# Fitting a nanobody to a KTSC domain

The surface covered by this nanobody was a loop running into a beta strand, where aromatic side chains sat among charged ones and backbone groups lay open to hydrogen bonding. It belonged to a KTSC domain-containing protein from Haladaptatus pallidirubidus.

Target sequence: MPNQQPISALESTPDEIRVNLGEWVRVQSSNIHRVSYSKFDQVLAIEFHGGREYWYRGVPESIWEGLLAASSKGGYHHQNIKWDFPYVQVRGP

Starting nanobody: QVQLVESGGALVQPGGSLRLSCAASGFISRGALIRWYRQAPGKEREWVAGMNADDGETSYEDSVKGRFTISRDDARNTVYLQMNSLKPEDTAVYYCNVYDYGQYWGQGTQVTVSS

Numbering runs sequentially along each chain, with no antibody scheme. The target's loop spanned Lys82 to Pro86 and its strand Tyr87 to Gln89, with Arg57 nearby. Each mutant was built on and compared with the incumbent, the best design so far. All structures and outcomes here were computed, and binding was never measured.

## 1. Asn52Leu/Tyr99Arg

The nanobody's Asn52, in CDR2, lay against target Tyr87 and hydrogen-bonded to its backbone, while Tyr99, in CDR3, covered target Asp84, Phe85 and Pro86. Predicted binding was weaker with both replaced. No reliable pose emerged, and the two effects could not be separated.

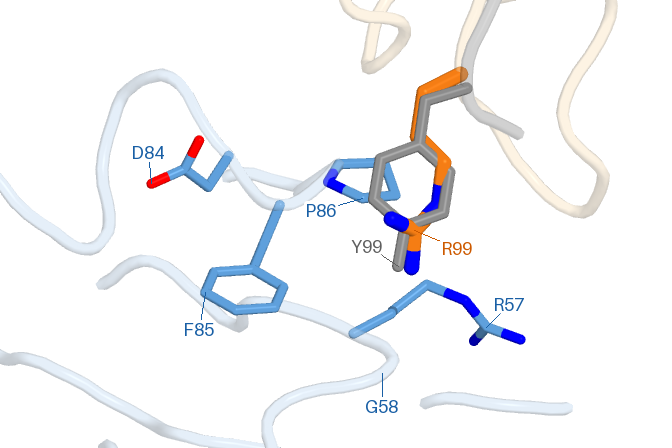
Tyr99Arg, with the old side chain gray, the new one orange, and target residues including Asp84, Phe85 and Pro86 blue. Only one of the repeated predictions is pictured each time, with dashes for its possible hydrogen bonds; only those that persist from model to model count as bonds in the text.

## 2. Asn52Tyr

This mutant changed only Asn52, whose amide bonded to the backbone of target Tyr87. The replacement was predicted to be harmful. Its pose was uncertain, but tyrosine may have been too large to sit so near the target's main chain.

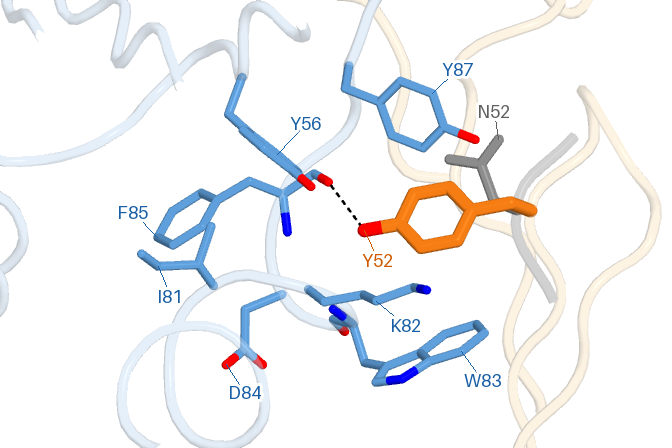
Asn52Tyr beside target Lys82, Trp83 and Tyr87.

## 3. Asp55Asn/Tyr99Trp

Asp55 in CDR2 touched and hydrogen-bonded to target Tyr87, and Tyr99 rested on the target loop. The modelled interaction became much weaker, with no dependable placement. Either the lost charge or the bulkier ring could have been responsible.

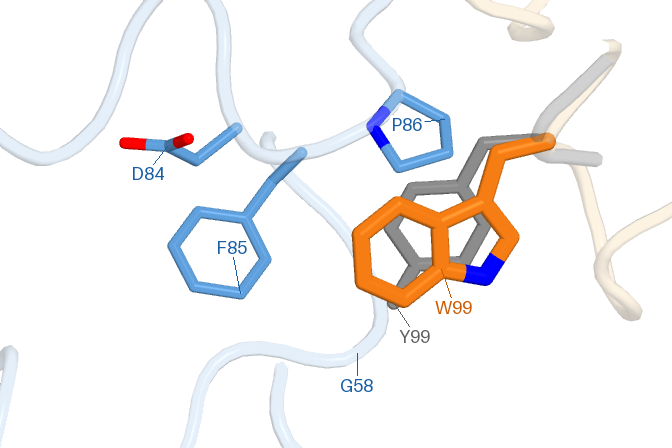
Tyr99Trp, laid onto the incumbent's pose, near target Asp84, Phe85 and Pro86.

## 4. Gly31Arg

Gly31 in CDR1 shared a backbone-to-backbone hydrogen bond with target Tyr87. Arginine here was expected to reduce affinity sharply. The complex could not be modelled confidently; plausibly, main chains this close left little room for a side chain.

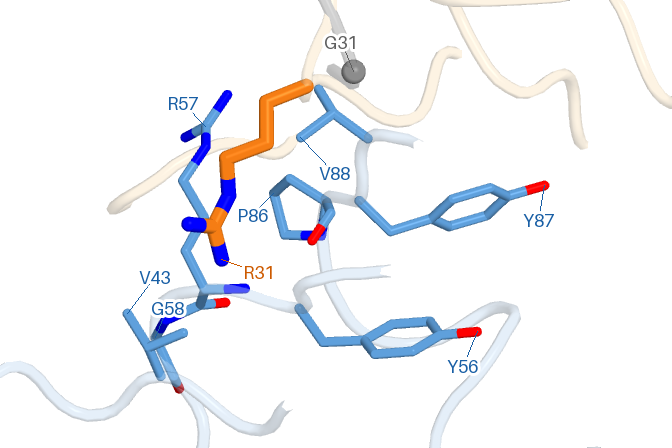
Gly31Arg, overlaid on the incumbent's pose, among target Arg57, Pro86, Tyr87 and Val88.

## 5. Asp54Pro

In CDR2, Asp54 leaned on target Val88 and bonded to the backbone of target Gln89. Proline was predicted to impair binding severely, and the pose was unresolved. Its ring offers no polar group and restricts the backbone, so it may have both removed the bond and distorted CDR2.

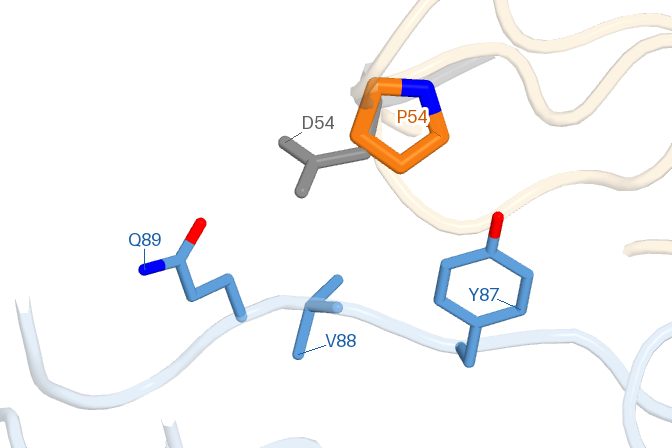
Asp54Pro, placed on the incumbent's pose, with target Tyr87, Val88 and Gln89.

## 6. Leu33Phe/Glu57Tyr

Leu33 in CDR1 nestled against target Trp83, Asp84 and Phe85. Glu57 in CDR2 also touched that tryptophan and formed a salt bridge with target Lys82. Predicted binding was far weaker. With no trustworthy pose, crowding by phenylalanine and loss of the charge pair both remained possible causes.

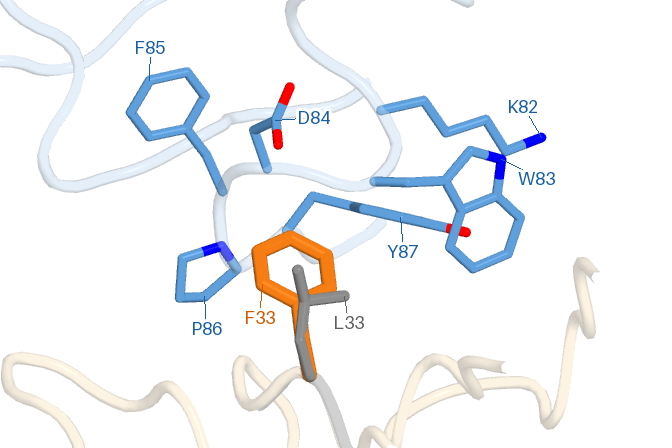
Leu33Phe, superimposed on the incumbent's pose, facing target Trp83, Asp84 and Phe85.

## 7. Gly31Ala

Alanine added a methyl group to Gly31, the backbone partner of target Tyr87. The modelled interaction got weaker. Ala31 only grazed the target, without the backbone bond, and the nanobody shifted. Its Arg35 and Trp47 engaged target Trp83, but its Arg30 and Asp54 left target Val88, and Arg30 lost a bond to target Gln89. Even a methyl seemed enough to disturb the fit along the strand.

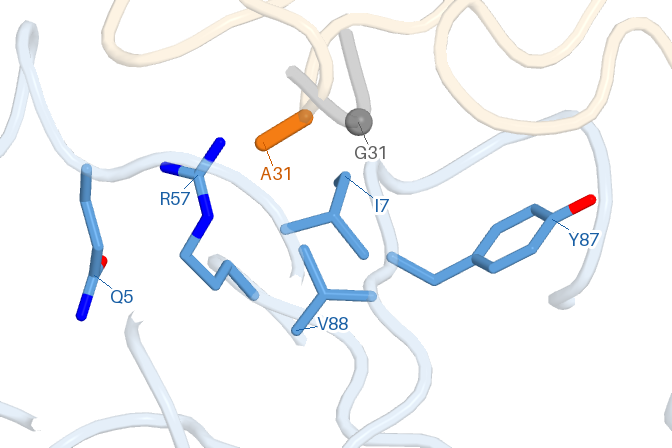
Gly31Ala near target Arg57, Tyr87 and Val88, with the old binder laid onto the new pose.

## 8. Arg35Lys/Asp100Asn

Arg35 in CDR1 only brushed target Trp83 and Asp84, whereas Asp100 in CDR3 held target Arg57 through a salt bridge and a backbone hydrogen bond. The pair was predicted to improve binding, and this mutant became the incumbent. Lys35 bonded to the backbone of target Trp83, while Asn100 kept only faint contacts. The new bond may have outweighed the lost ones, though neither replacement was tested alone.

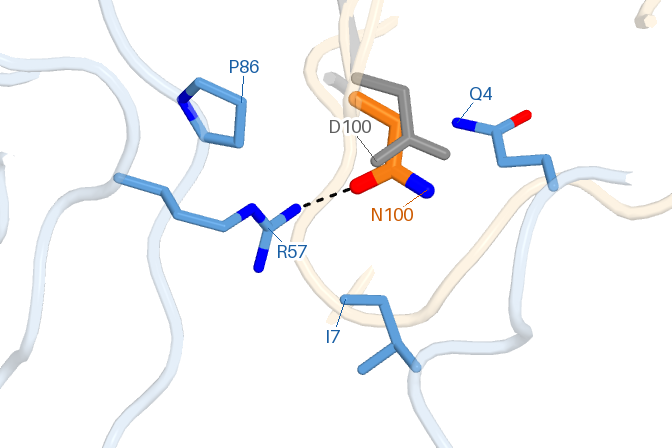
Asp100Asn near target Arg57 and Pro86, with the old binder overlaid on the new pose.

## 9. Leu33Gln/Asp55Trp

Leu33 gave the target loop a nonpolar contact, and Asp55 bonded to target Tyr87. Replacing both was expected to reduce affinity. In a shifted pose, Gln33 bonded to the loop's backbone, Trp55 reached target Phe48, Tyr54 and Lys82, and Lys35 paired with target Asp84. However, the nanobody's Arg30 and Asn52 lost their bonds to the strand's backbone, which perhaps mattered more than these gains.

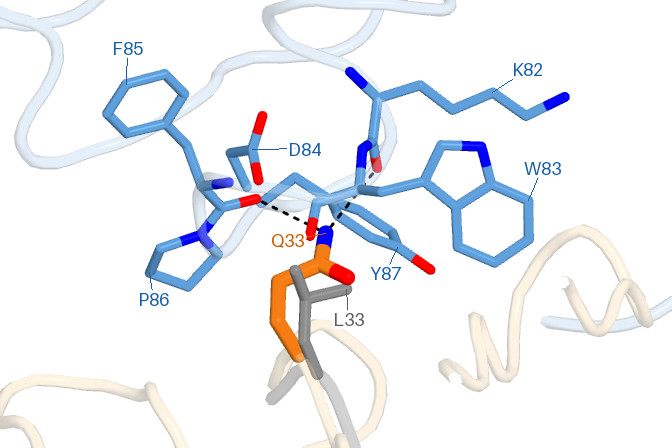
Leu33Gln against target residues Lys82 through Tyr87.

## 10. Gly31Ser

Serine put a small polar side chain on Gly31, where the backbone paired with target Tyr87. It was predicted to be very harmful. No convincing pose was found, but the result again suggested a lack of space.

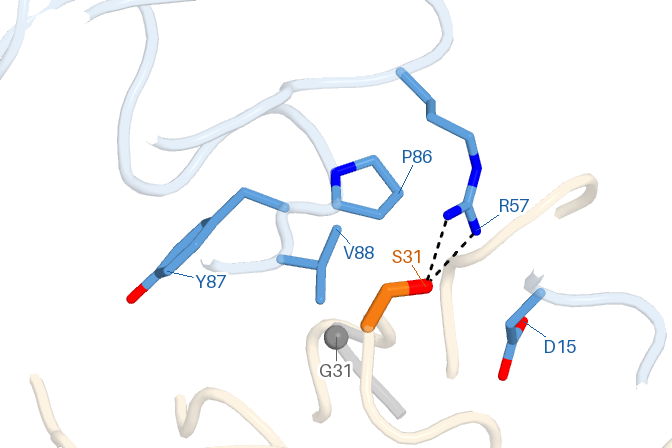
Gly31Ser beside target Pro86, Tyr87 and Val88.

## 11. Gly31Phe/Asp55Tyr

Aromatic rings replaced Gly31 and Asp55, both hydrogen-bond partners of target Tyr87. The modelled interaction weakened greatly, leaving the placement in doubt. Given the earlier mutants, losing glycine could have sufficed, although tyrosine's share was unknown.

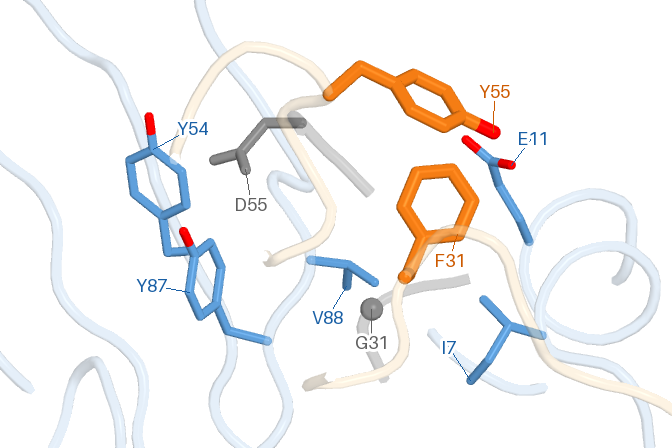
Gly31Phe/Asp55Tyr, laid onto the incumbent's pose, near target Tyr54, Tyr87 and Val88.

## 12. Tyr99His

Tyr99 spread across target Asp84, Phe85 and Pro86. With histidine, predicted binding was stronger, and the replacement was carried forward. His99 rested on target Pro86 alone, so the contacts did not explain the gain. A compact ring may simply have been easier to accommodate.

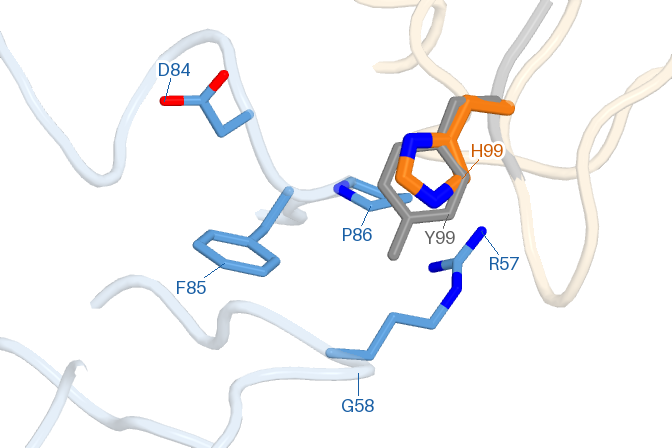
Tyr99His alongside target Asp84, Phe85 and Pro86.

## 13. Leu33Phe/Asp54Gly

Leu33 now touched the target from Trp83 through Tyr87, and Asp54 still met target Val88 and Gln89. This mutant was expected to reduce affinity greatly and had no well-defined pose. It shared Leu33Phe with mutant 6, hinting at crowding, but glycine also removed a side chain that engaged the strand.

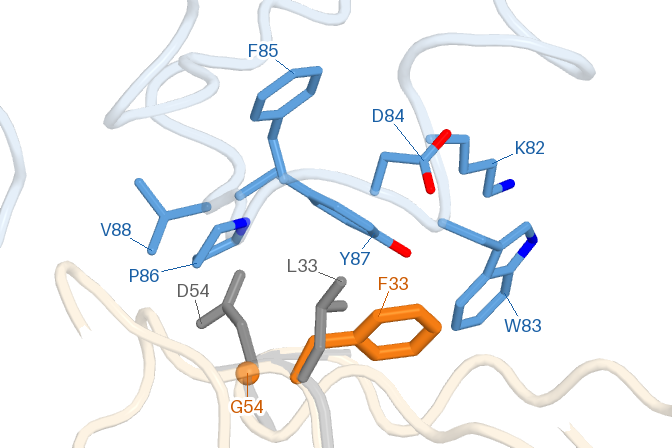
Leu33Phe/Asp54Gly, set on the incumbent's pose, along target Lys82 through Val88.

## 14. Arg30Glu/Asn52Pro

Arg30 in CDR1 touched target Val88 and hydrogen-bonded to target Arg57 and Gln89; Asn52 bonded to target Tyr87. Together the replacements were predicted to impair binding badly. No new contacts could be assigned reliably, leaving charge reversal and a constrained CDR2 backbone as candidate causes.

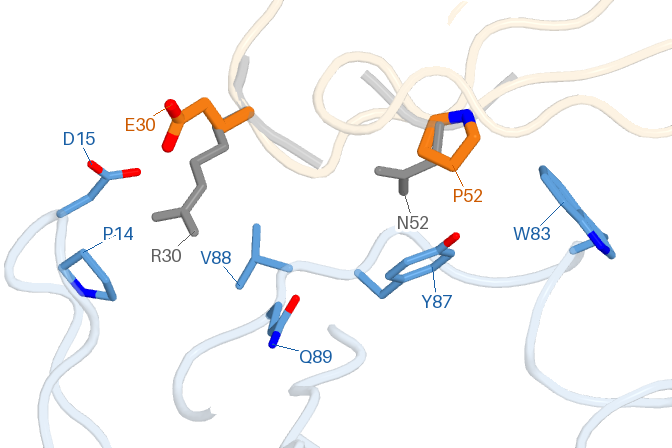
Arg30Glu/Asn52Pro, overlaid on the incumbent's pose, with target Tyr87, Val88 and Gln89.

## 15. Asn52His

Histidine replaced Asn52, which lay against target Tyr87 and bonded to its backbone. The change was expected to enhance affinity and joined the incumbent. His52 bonded instead to the backbone of target Lys82 and touched target Trp83, Pro86 and Tyr87. The nanobody's Asp54 gained contact with that tyrosine, while its Arg30 lost the bond to target Arg57. Histidine probably bridged loop and strand without the bulk of tyrosine.

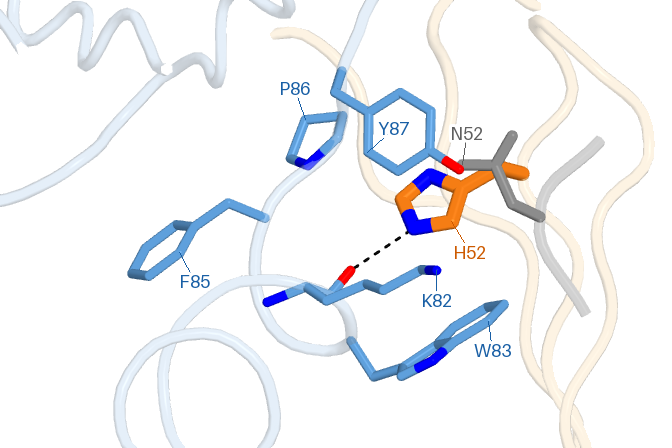
Asn52His among target Lys82, Trp83, Pro86 and Tyr87.

## 16. Ser59Asn

Ser59 in CDR2 sat against target Trp83. Asparagine was predicted to be harmless but brought no clear gain, so serine stayed. Asn59 kept the contact, which may explain the tolerance, although the nanobody's Glu57 lost a hydrogen bond to target Tyr87.

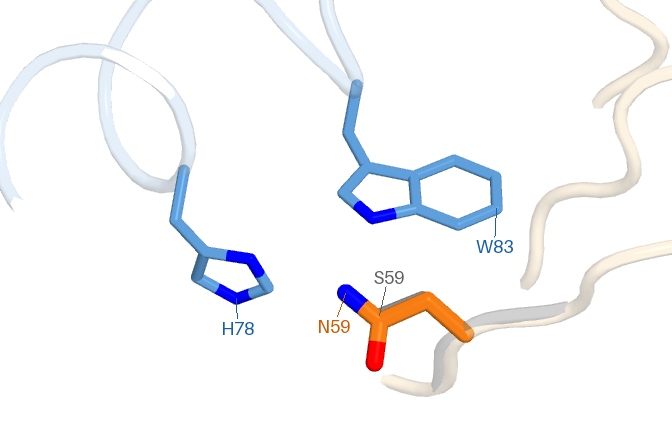
Ser59Asn near target His78 and Trp83, with the old binder placed on the new pose.

## 17. Phe27Gly/Asp55Pro

Phe27 in CDR1 had no consistent target contact, while Asp55 bonded to target Tyr87. Predicted binding became much weaker. Gly27 likewise stayed unengaged, and Pro55 touched the tyrosine without bonding. The pose moved, separating His52 from target Pro86 and Asp54 from target Tyr87 and Val88. Either replacement might have reshaped a binding loop.

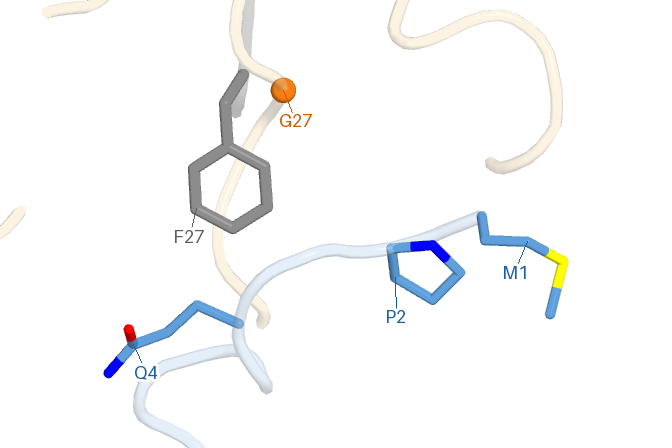
Phe27Gly with target Met1, Pro2 and Gln4.

## 18. Tyr101Gln

Tyr101 in CDR3 leaned on target Arg57. With glutamine the modelled interaction was essentially unchanged, and the incumbent was kept. Gln101 made no lasting contact, suggesting that the ring had contributed little.

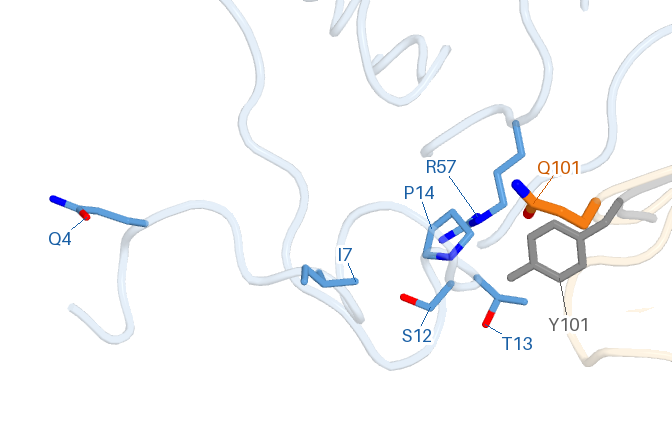
Tyr101Gln with target Ile7, Pro14 and Arg57.

## What this target wants

The best design carried Arg35Lys/Asn52His/Tyr99His/Asp100Asn. Its predicted binding was far stronger than the starting nanobody's, and its interface was modelled with moderate confidence.

Final sequence: QVQLVESGGALVQPGGSLRLSCAASGFISRGALIKWYRQAPGKEREWVAGMHADDGETSYEDSVKGRFTISRDDARNTVYLQMNSLKPEDTAVYYCNVHNYGQYWGQGTQVTVSS

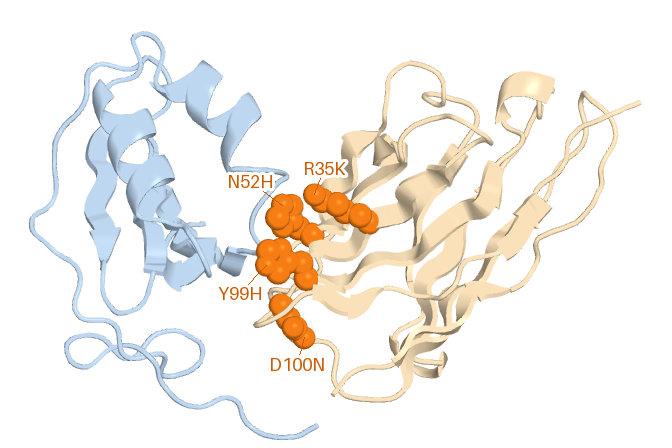
The final complex, with the target pale blue, the binder pale orange and the side chains changed from the start as orange spheres.

The predictions favored a binder that hydrogen-bonded to the backbone of both the target's loop and its strand. On the strand, that meant glycine at binder position 31 and aspartate at 54. On the loop, it meant histidine at 52 and lysine at 35, the latter tested only together with Asn100. The binder's Leu33 and compact His99 covered the loop, its Asp55 and Glu57 bonded to target Tyr87, and Glu57 matched the charge of target Lys82. Binder positions 59 and 101 each tolerated an amide side chain.

The predictions argued against every side chain tried at binder position 31, tyrosine at 52 and proline at 54. Phenylalanine at 33, large rings at 55, arginine or tryptophan at 99, and other CDR2 prolines also looked unfavorable, though only in paired replacements. Overall, they favored modest side chains that added hold on the loop while preserving the close fit along the strand.